Client: The target is an archaeal DUF655 domain-containing protein: MHRSFERVYENVAYVLDYLPTGYPHDTRPLSLREPILQLVGRDYFMLLEAVPRKTFKDFKLHERVVVGRARVKVDRITRRLTYDELTSTAKTELPYAIVEIIKETEDRFVKFLNTCSLVSMRTHALELLPGIGKKTAMKILEERRRAPFKSLEDFKKRTGISNVMDILVERIVEEIKGKTRHYFFVYRPLAQR

The starting nanobody, numbered sequentially, is: QVQLVESGGGLVQAGGSLRLSCAASGISISSLAMAWYRQDPGKQRALVARIFTGGSTDYDDSVKGRFTISRDNAKNTVHLQMNSLKPEDTAVYYCNALNLNSAQDYWGQGTQVTVSS

A model of the two together, with the target as the first chain:
Amino acid sequence: MHRSFERVYENVAYVLDYLPTGYPHDTRPLSLREPILQLVGRDYFMLLEAVPRKTFKDFKLHERVVVGRARVKVDRITRRLTYDELTSTAKTELPYAIVEIIKETEDRFVKFLNTCSLVSMRTHALELLPGIGKKTAMKILEERRRAPFKSLEDFKKRTGISNVMDILVERIVEEIKGKTRHYFFVYRPLAQR
Amino acid sequence: QVQLVESGGGLVQAGGSLRLSCAASGISISSLAMAWYRQDPGKQRALVARIFTGGSTDYDDSVKGRFTISRDNAKNTVHLQMNSLKPEDTAVYYCNALNLNSAQDYWGQGTQVTVSS
Repeated sequence: MHRSFERVYENVAYVLDYLPTGYPHDTRPLSLREPILQLVGRDYFMLLEAVPRKTFKDFKLHERVVVGRARVKVDRITRRLTYDELTSTAKTELPYAIVEIIKETEDRFVKFLNTCSLVSMRTHALELLPGIGKKTAMKILEERRRAPFKSLEDFKKRTGISNVMDILVERIVEEIKGKTRHYFFVYRPLAQR
Repeated sequence: QVQLVESGGGLVQAGGSLRLSCAASGISISSLAMAWYRQDPGKQRALVARIFTGGSTDYDDSVKGRFTISRDNAKNTVHLQMNSLKPEDTAVYYCNALNLNSAQDYWGQGTQVTVSS
């Protein structure tokens, strides 16, 4: 039994790779192969395979493209991808695309830092961020209690955690890989699959 | 002045091993994603392995199971353990550091790895 993914879908994505003659393992004649895009979605970090419209033959890595109803350069989304289905180029570019997404949607991550709470009796959500242990999480919570963080820059200045972008990118990549028990940023259907 | 200095390259027989080292100075790697890239003549650099600040790793499919990237933040070094080497692994290998907060890239000068059959 499958749940509908149409309730949650991406409107904007970033280009991870462009394969103008499709996948190299495709054995069909070139006239039957479609160009392929591999993308990461802005709102849910879904990895997407797409076919560009025939009139668009150049795509830049990390290019922002509309994939929802107002799409222009993208003809259609063909499927969701797993991390391991990404090309080597796409895997290389994924952290950089995530940085662009975080910059575009900074308020979402600031809200997460200001509002995240316990995930269990003994574990705070902050402790699940790479390199953040209980002691560091307590320091973050103390600063948060004094005043909400206004930006990622404010977070860095007040906590001394200068690599917050690296931490967020690493966490999102781990969630995309399915290597985490909790999903803070990446949309994942409930375990009905 | 930020510097990345690679060492450990050289000539090795197929099936052999090498351990590349990258020593950083002028910056602490504890807050940086670190990587090894390779460059073949006439081609752009390609990612071989990456390690994030929290220790998560990525590998090119061609080296999975044979190469291991690691970091030692206390010594400010990154390593690439290269096992079961093949002639196809012959390339110049570069250490790379990226501060994702500032988008500043740092590159080493490269070290030659040559694998003979």

Consultant: All structures and binding changes here are computed predictions, not measurements.

Client: What does L100N do in the first trial?

Consultant: It is predicted to destabilize the complex severely. Leu100, in the binder's CDR3, rests against the target's Val99, Asp166 and Val169, whereas the asparagine variant has no reliable placement. A polar amide probably suits those greasy valines poorly.

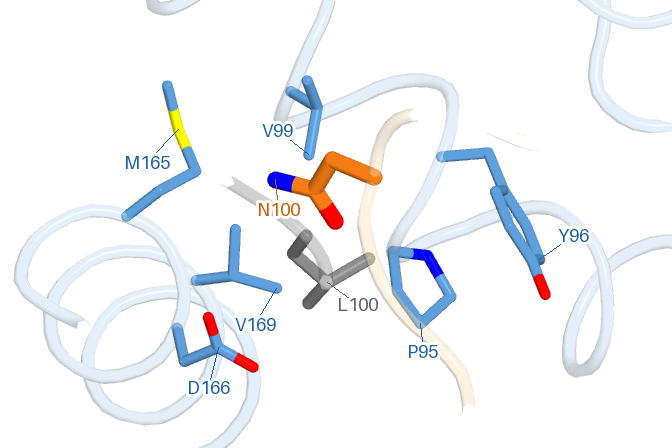
L100N on the earlier pose near target Val99, Asp166 and Val169, with the old side chain gray, the new one orange and target residues blue. These views use one predicted model apiece and draw its polar contacts as dashes; some don't hold up in repeat predictions, and the text doesn't count them.

Client: And D58N, in CDR2?

Consultant: This is expected to hurt. The binder's Asp58 forms a salt bridge with target Lys177 and a hydrogen bond with Tyr83. Asparagine hydrogen-bonds to the lysine and merely leans on the tyrosine, so the charge seems to matter.

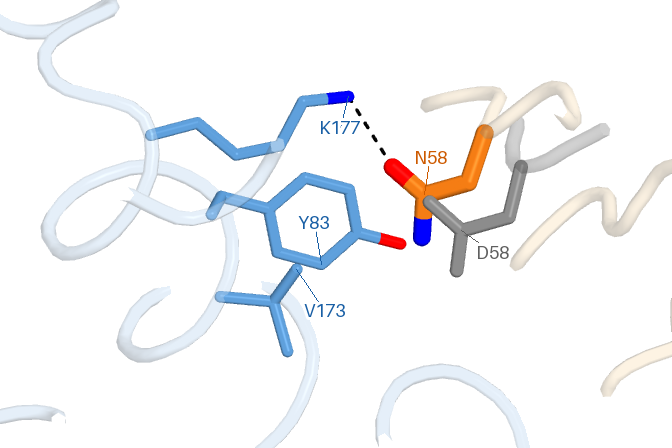
D58N beside target Tyr83 and Lys177.

Client: How does F52K fare?

Consultant: By the model, it is far less likely to bind. The Phe52 ring in CDR2 lies against target Pro95 and Glu170. Lysine could in principle pair with that glutamate, but no dependable pose emerges, suggesting that the broad nonpolar ring counts for more.

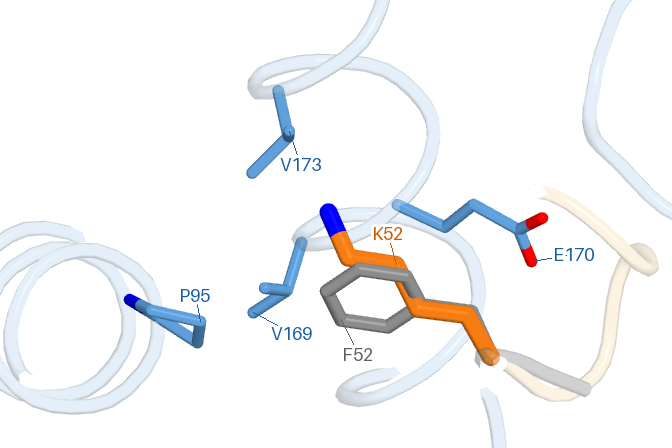
F52K on the earlier pose, near target Pro95 and Glu170.

Client: What about T53L+G54M?

Consultant: The pair is expected to hurt badly. In CDR2, Thr53 only grazes target Asn163, Asp166 and Glu170, while the Gly54 backbone hydrogen-bonds to Glu170. The variant cannot be placed with confidence. Larger side chains may crowd this turn, though neither substitution can be blamed alone.

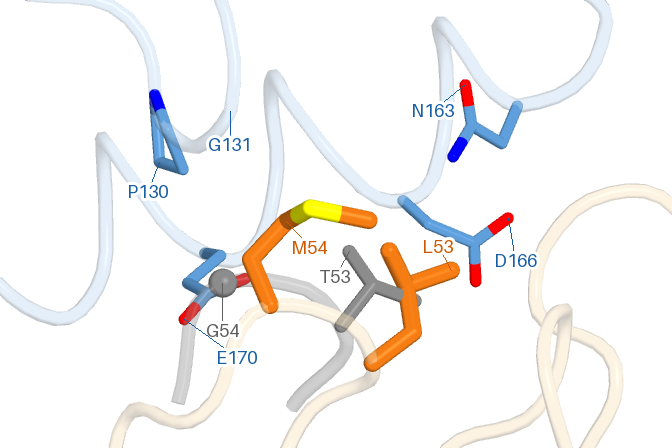
T53L+G54M near target Asn163, Asp166 and Glu170.

Client: And G55L, next door?

Consultant: It is predicted to destabilize the complex. The binder's Gly55 also offers a backbone hydrogen bond to target Glu170, which leucine only brushes. Farther off, framework Asp61 loses its salt bridge to target Lys91. Glycine may allow a backbone shape that leucine resists.

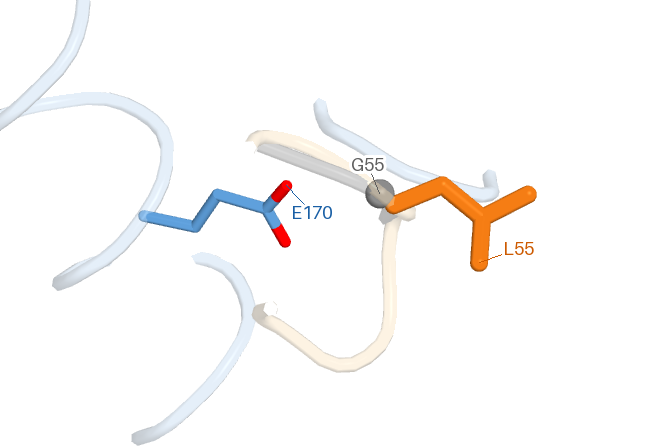
G55L beside target Glu170.

Client: What happens with L100V+N101Q in CDR3?

Consultant: Binding becomes less likely, by the model. Val100 keeps the leucine's partners and adds target Met165. Gln101 reaches target Lys156 but gives up the asparagine's hydrogen bonds to Asp166 and the backbone of Ser162 and Met165. Framework contacts also rearrange, so the cause is hard to assign.

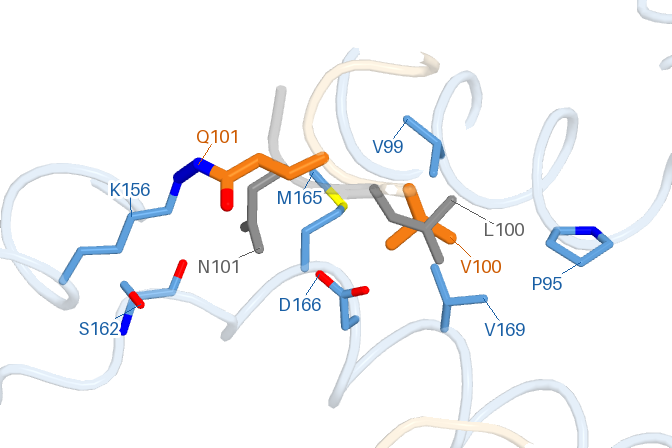
L100V+N101Q among target Val99, Lys156, Met165 and Asp166.

Client: What about S31T+N101D?

Consultant: Together they are predicted to stabilize the complex, and this becomes the running best. Thr31 in CDR1 touches target Asn163, as serine did. Asp101 stays against target Met165 but loses the asparagine's hydrogen bonds. These contacts do not explain the gain, though a negative charge near the target's Lys156 could contribute.

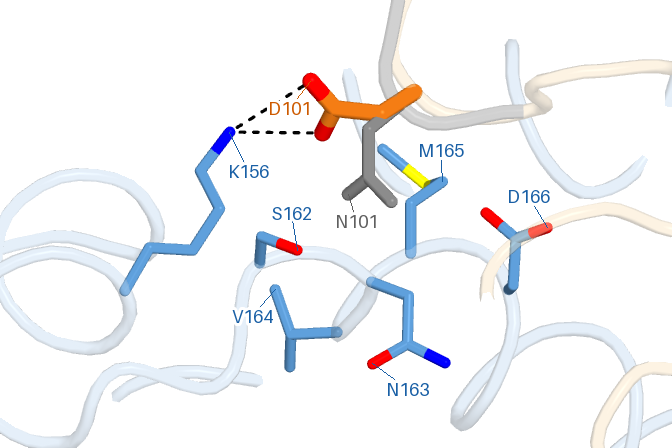
N101D near target Lys156, Asn163 and Met165.

Client: From there, what does F52T+L98H do?

Consultant: The design is much less likely to bind, by the model, and has no trustworthy pose. The substitutions remove the binder's ring from target Pro95 and its CDR3 leucine from target Tyr96. Both nonpolar contacts become more polar, and either could be responsible.

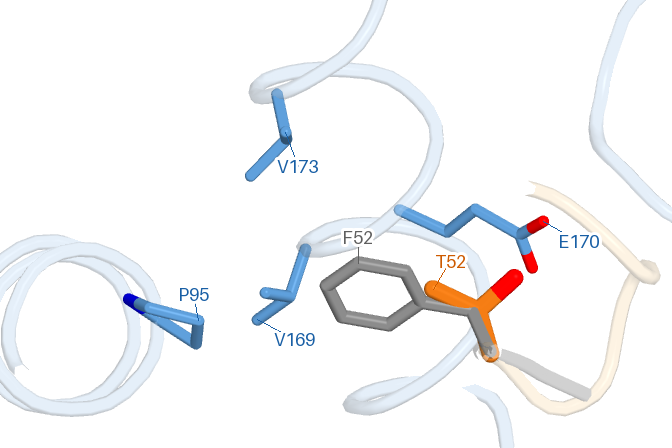
F52T on the earlier pose, near target Pro95 and Glu170.

Client: And L32M+F52L?

Consultant: A large destabilization is predicted, with no clear placement. Leu32 in CDR1 scarcely reaches target Asp166, so the loss of Phe52 is the likelier cause, though it is not isolated. Being hydrophobic may not be enough at that position.

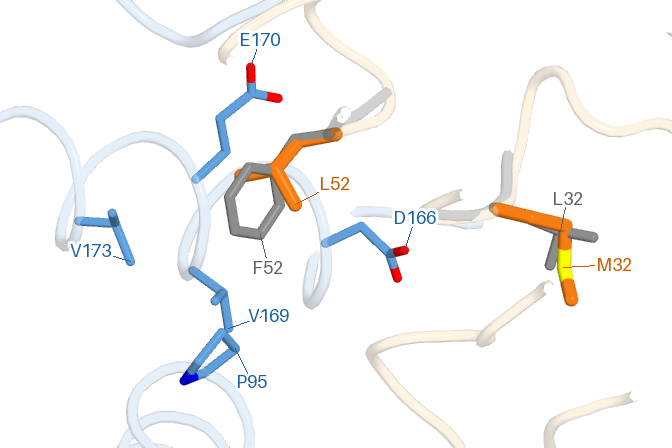
L32M+F52L on the earlier pose, near target Pro95, Asp166 and Glu170.

Client: How does R50K+T53I turn out?

Consultant: It is expected to hurt greatly. Arg50 in CDR2 hydrogen-bonds to the backbone of target Lys91 and Thr92 and lies against Pro95, while lysine holds no lasting contact. Ile53 meets target Pro130, Asp166 and Glu170, but the binder shifts and its Phe52 leaves Pro95. Positive charge alone may not replace arginine's branched hydrogen-bonding group.

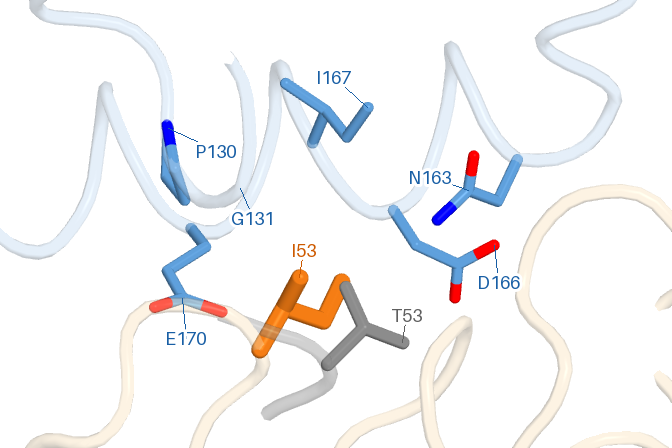
T53I near target Pro130, Asp166 and Glu170.

Client: What about F52N alone?

Consultant: By the model, binding is far less likely, and the pose is uncertain. A small polar amide presumably cannot cover target Pro95 as the ring does.

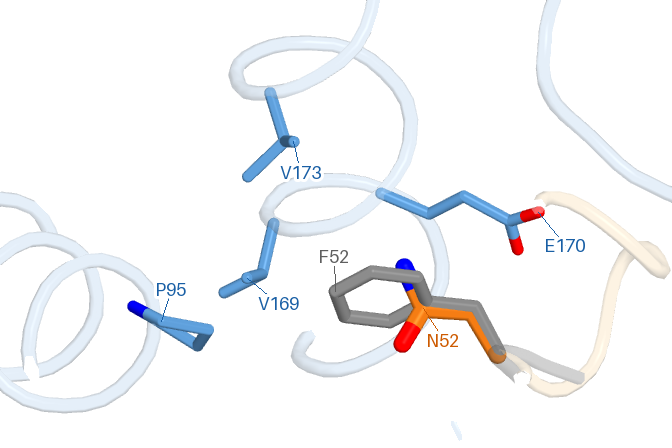
F52N on the earlier pose, near target Pro95 and Glu170.

Client: And T31Q+R50T?

Consultant: This pair is predicted to destabilize the complex strongly, leaving no credible pose. The binder's Thr31 had touched target Asn163, and threonine at 50 is probably too short to reach the target backbone that arginine holds. Their separate effects are unknown.

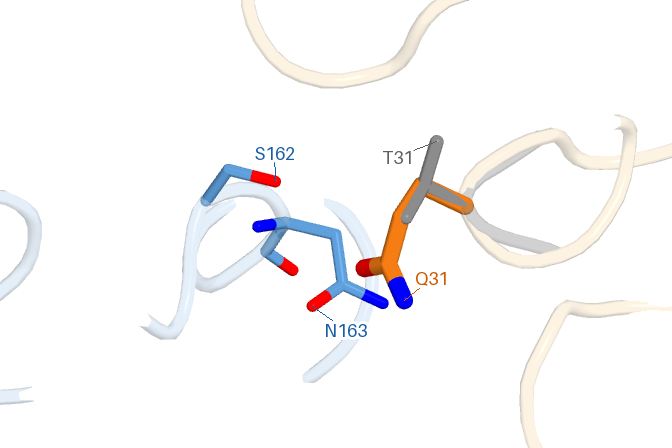
T31Q on the earlier pose, near target Ser162 and Asn163.

Client: What does T53S do?

Consultant: It is expected to help, and it joins the running best. Where threonine only skimmed the surface, the binder's Ser53 hydrogen-bonds to target Asn163 and Asp166, with its backbone also engaging Asp166. Dropping the methyl group seems to let the hydroxyl settle into a tight polar spot.

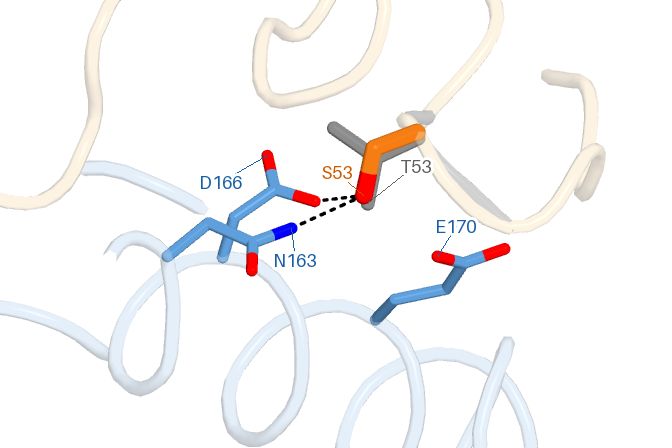
T53S beside target Asn163, Asp166 and Glu170.

Client: How about F52P+G55T?

Consultant: The model makes this far less likely to bind and finds no convincing pose. In the running best, Phe52 covers target Pro95, Val169 and Glu170, and Gly55 bonds to Glu170. Proline removes the aromatic surface, and either substitution could distort the loop.

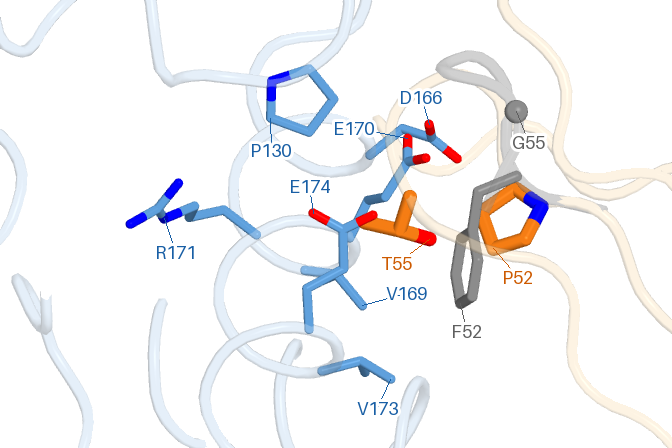
F52P+G55T on the earlier pose, near target Val169 and Glu170.

Client: And D101A?

Consultant: That is predicted to destabilize the complex. The binder's Asp101 now has a salt bridge to target Lys156 and a hydrogen bond to the Met165 backbone. Alanine only rests on Met165, and the binder's Ser53 also lets go of target Asp166. The carboxylate may steady neighboring contacts as well as its own.

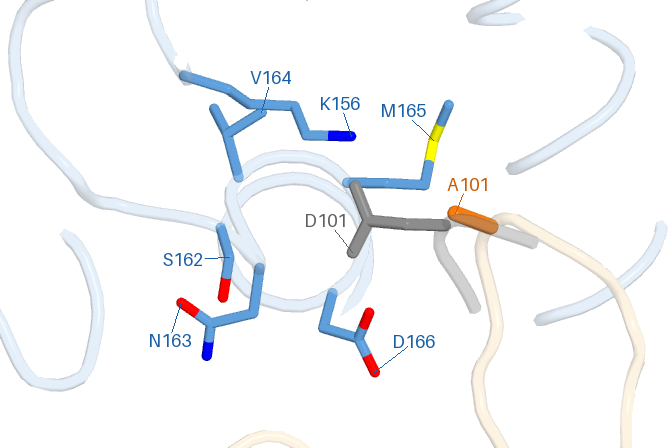
D101A near target Lys156 and Met165.

Client: What comes of T31S+T57S?

Consultant: It is expected neither to help nor to hurt, so the running best stands. Ser31 still touches target Asn163, and Ser57 in CDR2 keeps the backbone hydrogen bond to target Lys177. Hydrogen bonds to the target's Glu174 and Tyr83 disappear without evident cost. Both methyl groups look dispensable.

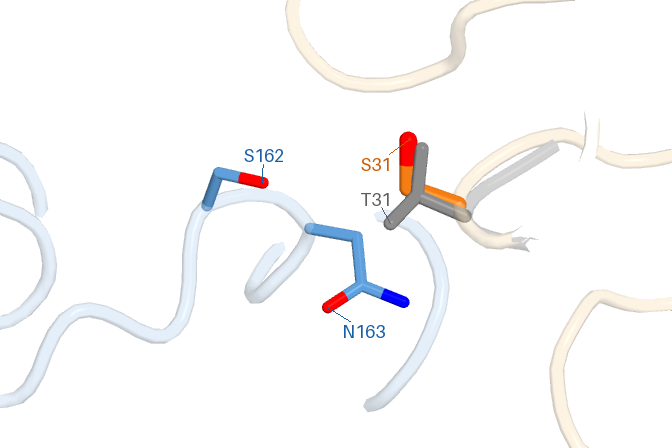
T31S beside target Ser162 and Asn163.

Client: And F52M+D101T?

Consultant: These are expected to hurt considerably. Met52 keeps contact with target Glu170 but not Pro95 or Val169. Thr101 gains a hydrogen bond to target Asp166 and loses the Lys156 salt bridge, while the binder's Ser53 detaches from Asp166. Both substitutions plausibly contribute.

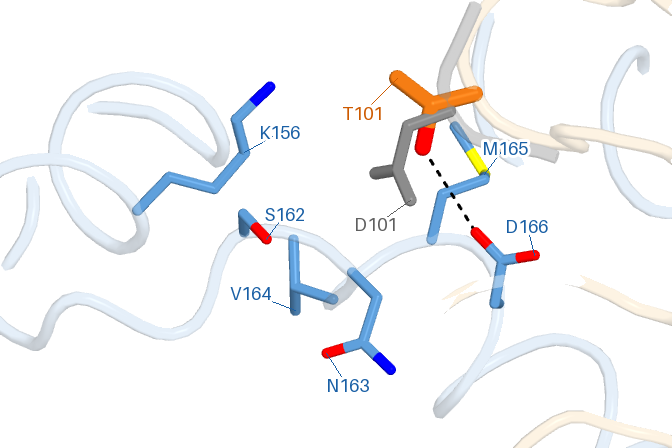
D101T near target Lys156, Met165 and Asp166.

Client: What about A33S+A103G?

Consultant: The model makes this more likely to bind, so both are kept. Ala33 in CDR1 hardly meets target Asp166, whereas Ser33 hydrogen-bonds to it through the backbone. CDR3 position 103 has no persistent target contact before or after. The new bond may help, or glycine may relax the loop, but the trial cannot separate them.

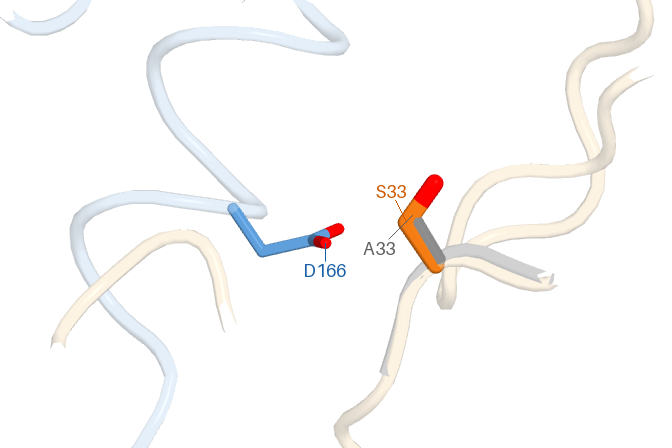
A33S beside target Asp166.

Client: Which design is best overall?

Consultant: The one carrying S31T+A33S+T53S+N101D+A103G. By the model, it is far more likely to bind than the start, and its interface is confidently predicted.

Its sequence is: QVQLVESGGGLVQAGGSLRLSCAASGISISTLSMAWYRQDPGKQRALVARIFSGGSTDYDDSVKGRFTISRDNAKNTVHLQMNSLKPEDTAVYYCNALNLDSGQDYWGQGTQVTVSS

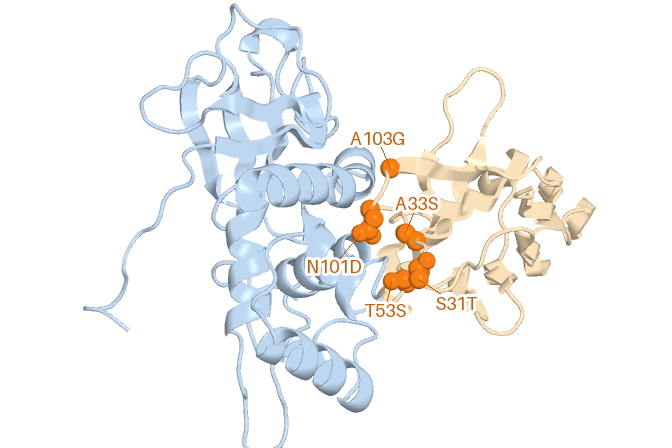
The final complex, with the target pale blue, the binder pale orange and the changed side chains as orange spheres.

Client: What does this target want from a binder?

Consultant: The predictions favor nonpolar cover for its helices: the binder's Phe52 on target Pro95, Val169 and Val173, Leu100 on Val99 and Val169, and probably Leu98 on Tyr96. Around these, they favor acidic binder residues at 58 and 101, facing target Lys177 and Lys156, and arginine at 50 for the backbone of target Lys91 and Thr92.

They also favor a compact CDR2 turn, with Ser53 meeting target Asn163 and Asp166, and Gly54, Gly55 and Ser56 presenting their backbone to target Glu170. Serine or threonine appears to serve at binder positions 31 and 57, while Ser33 and Gly103 are supported only as a pair. The predictions argue against replacing Phe52 or Arg50, putting a polar amide at 100, neutralizing Asp58 or Asp101, and adding bulk at positions 53 to 55.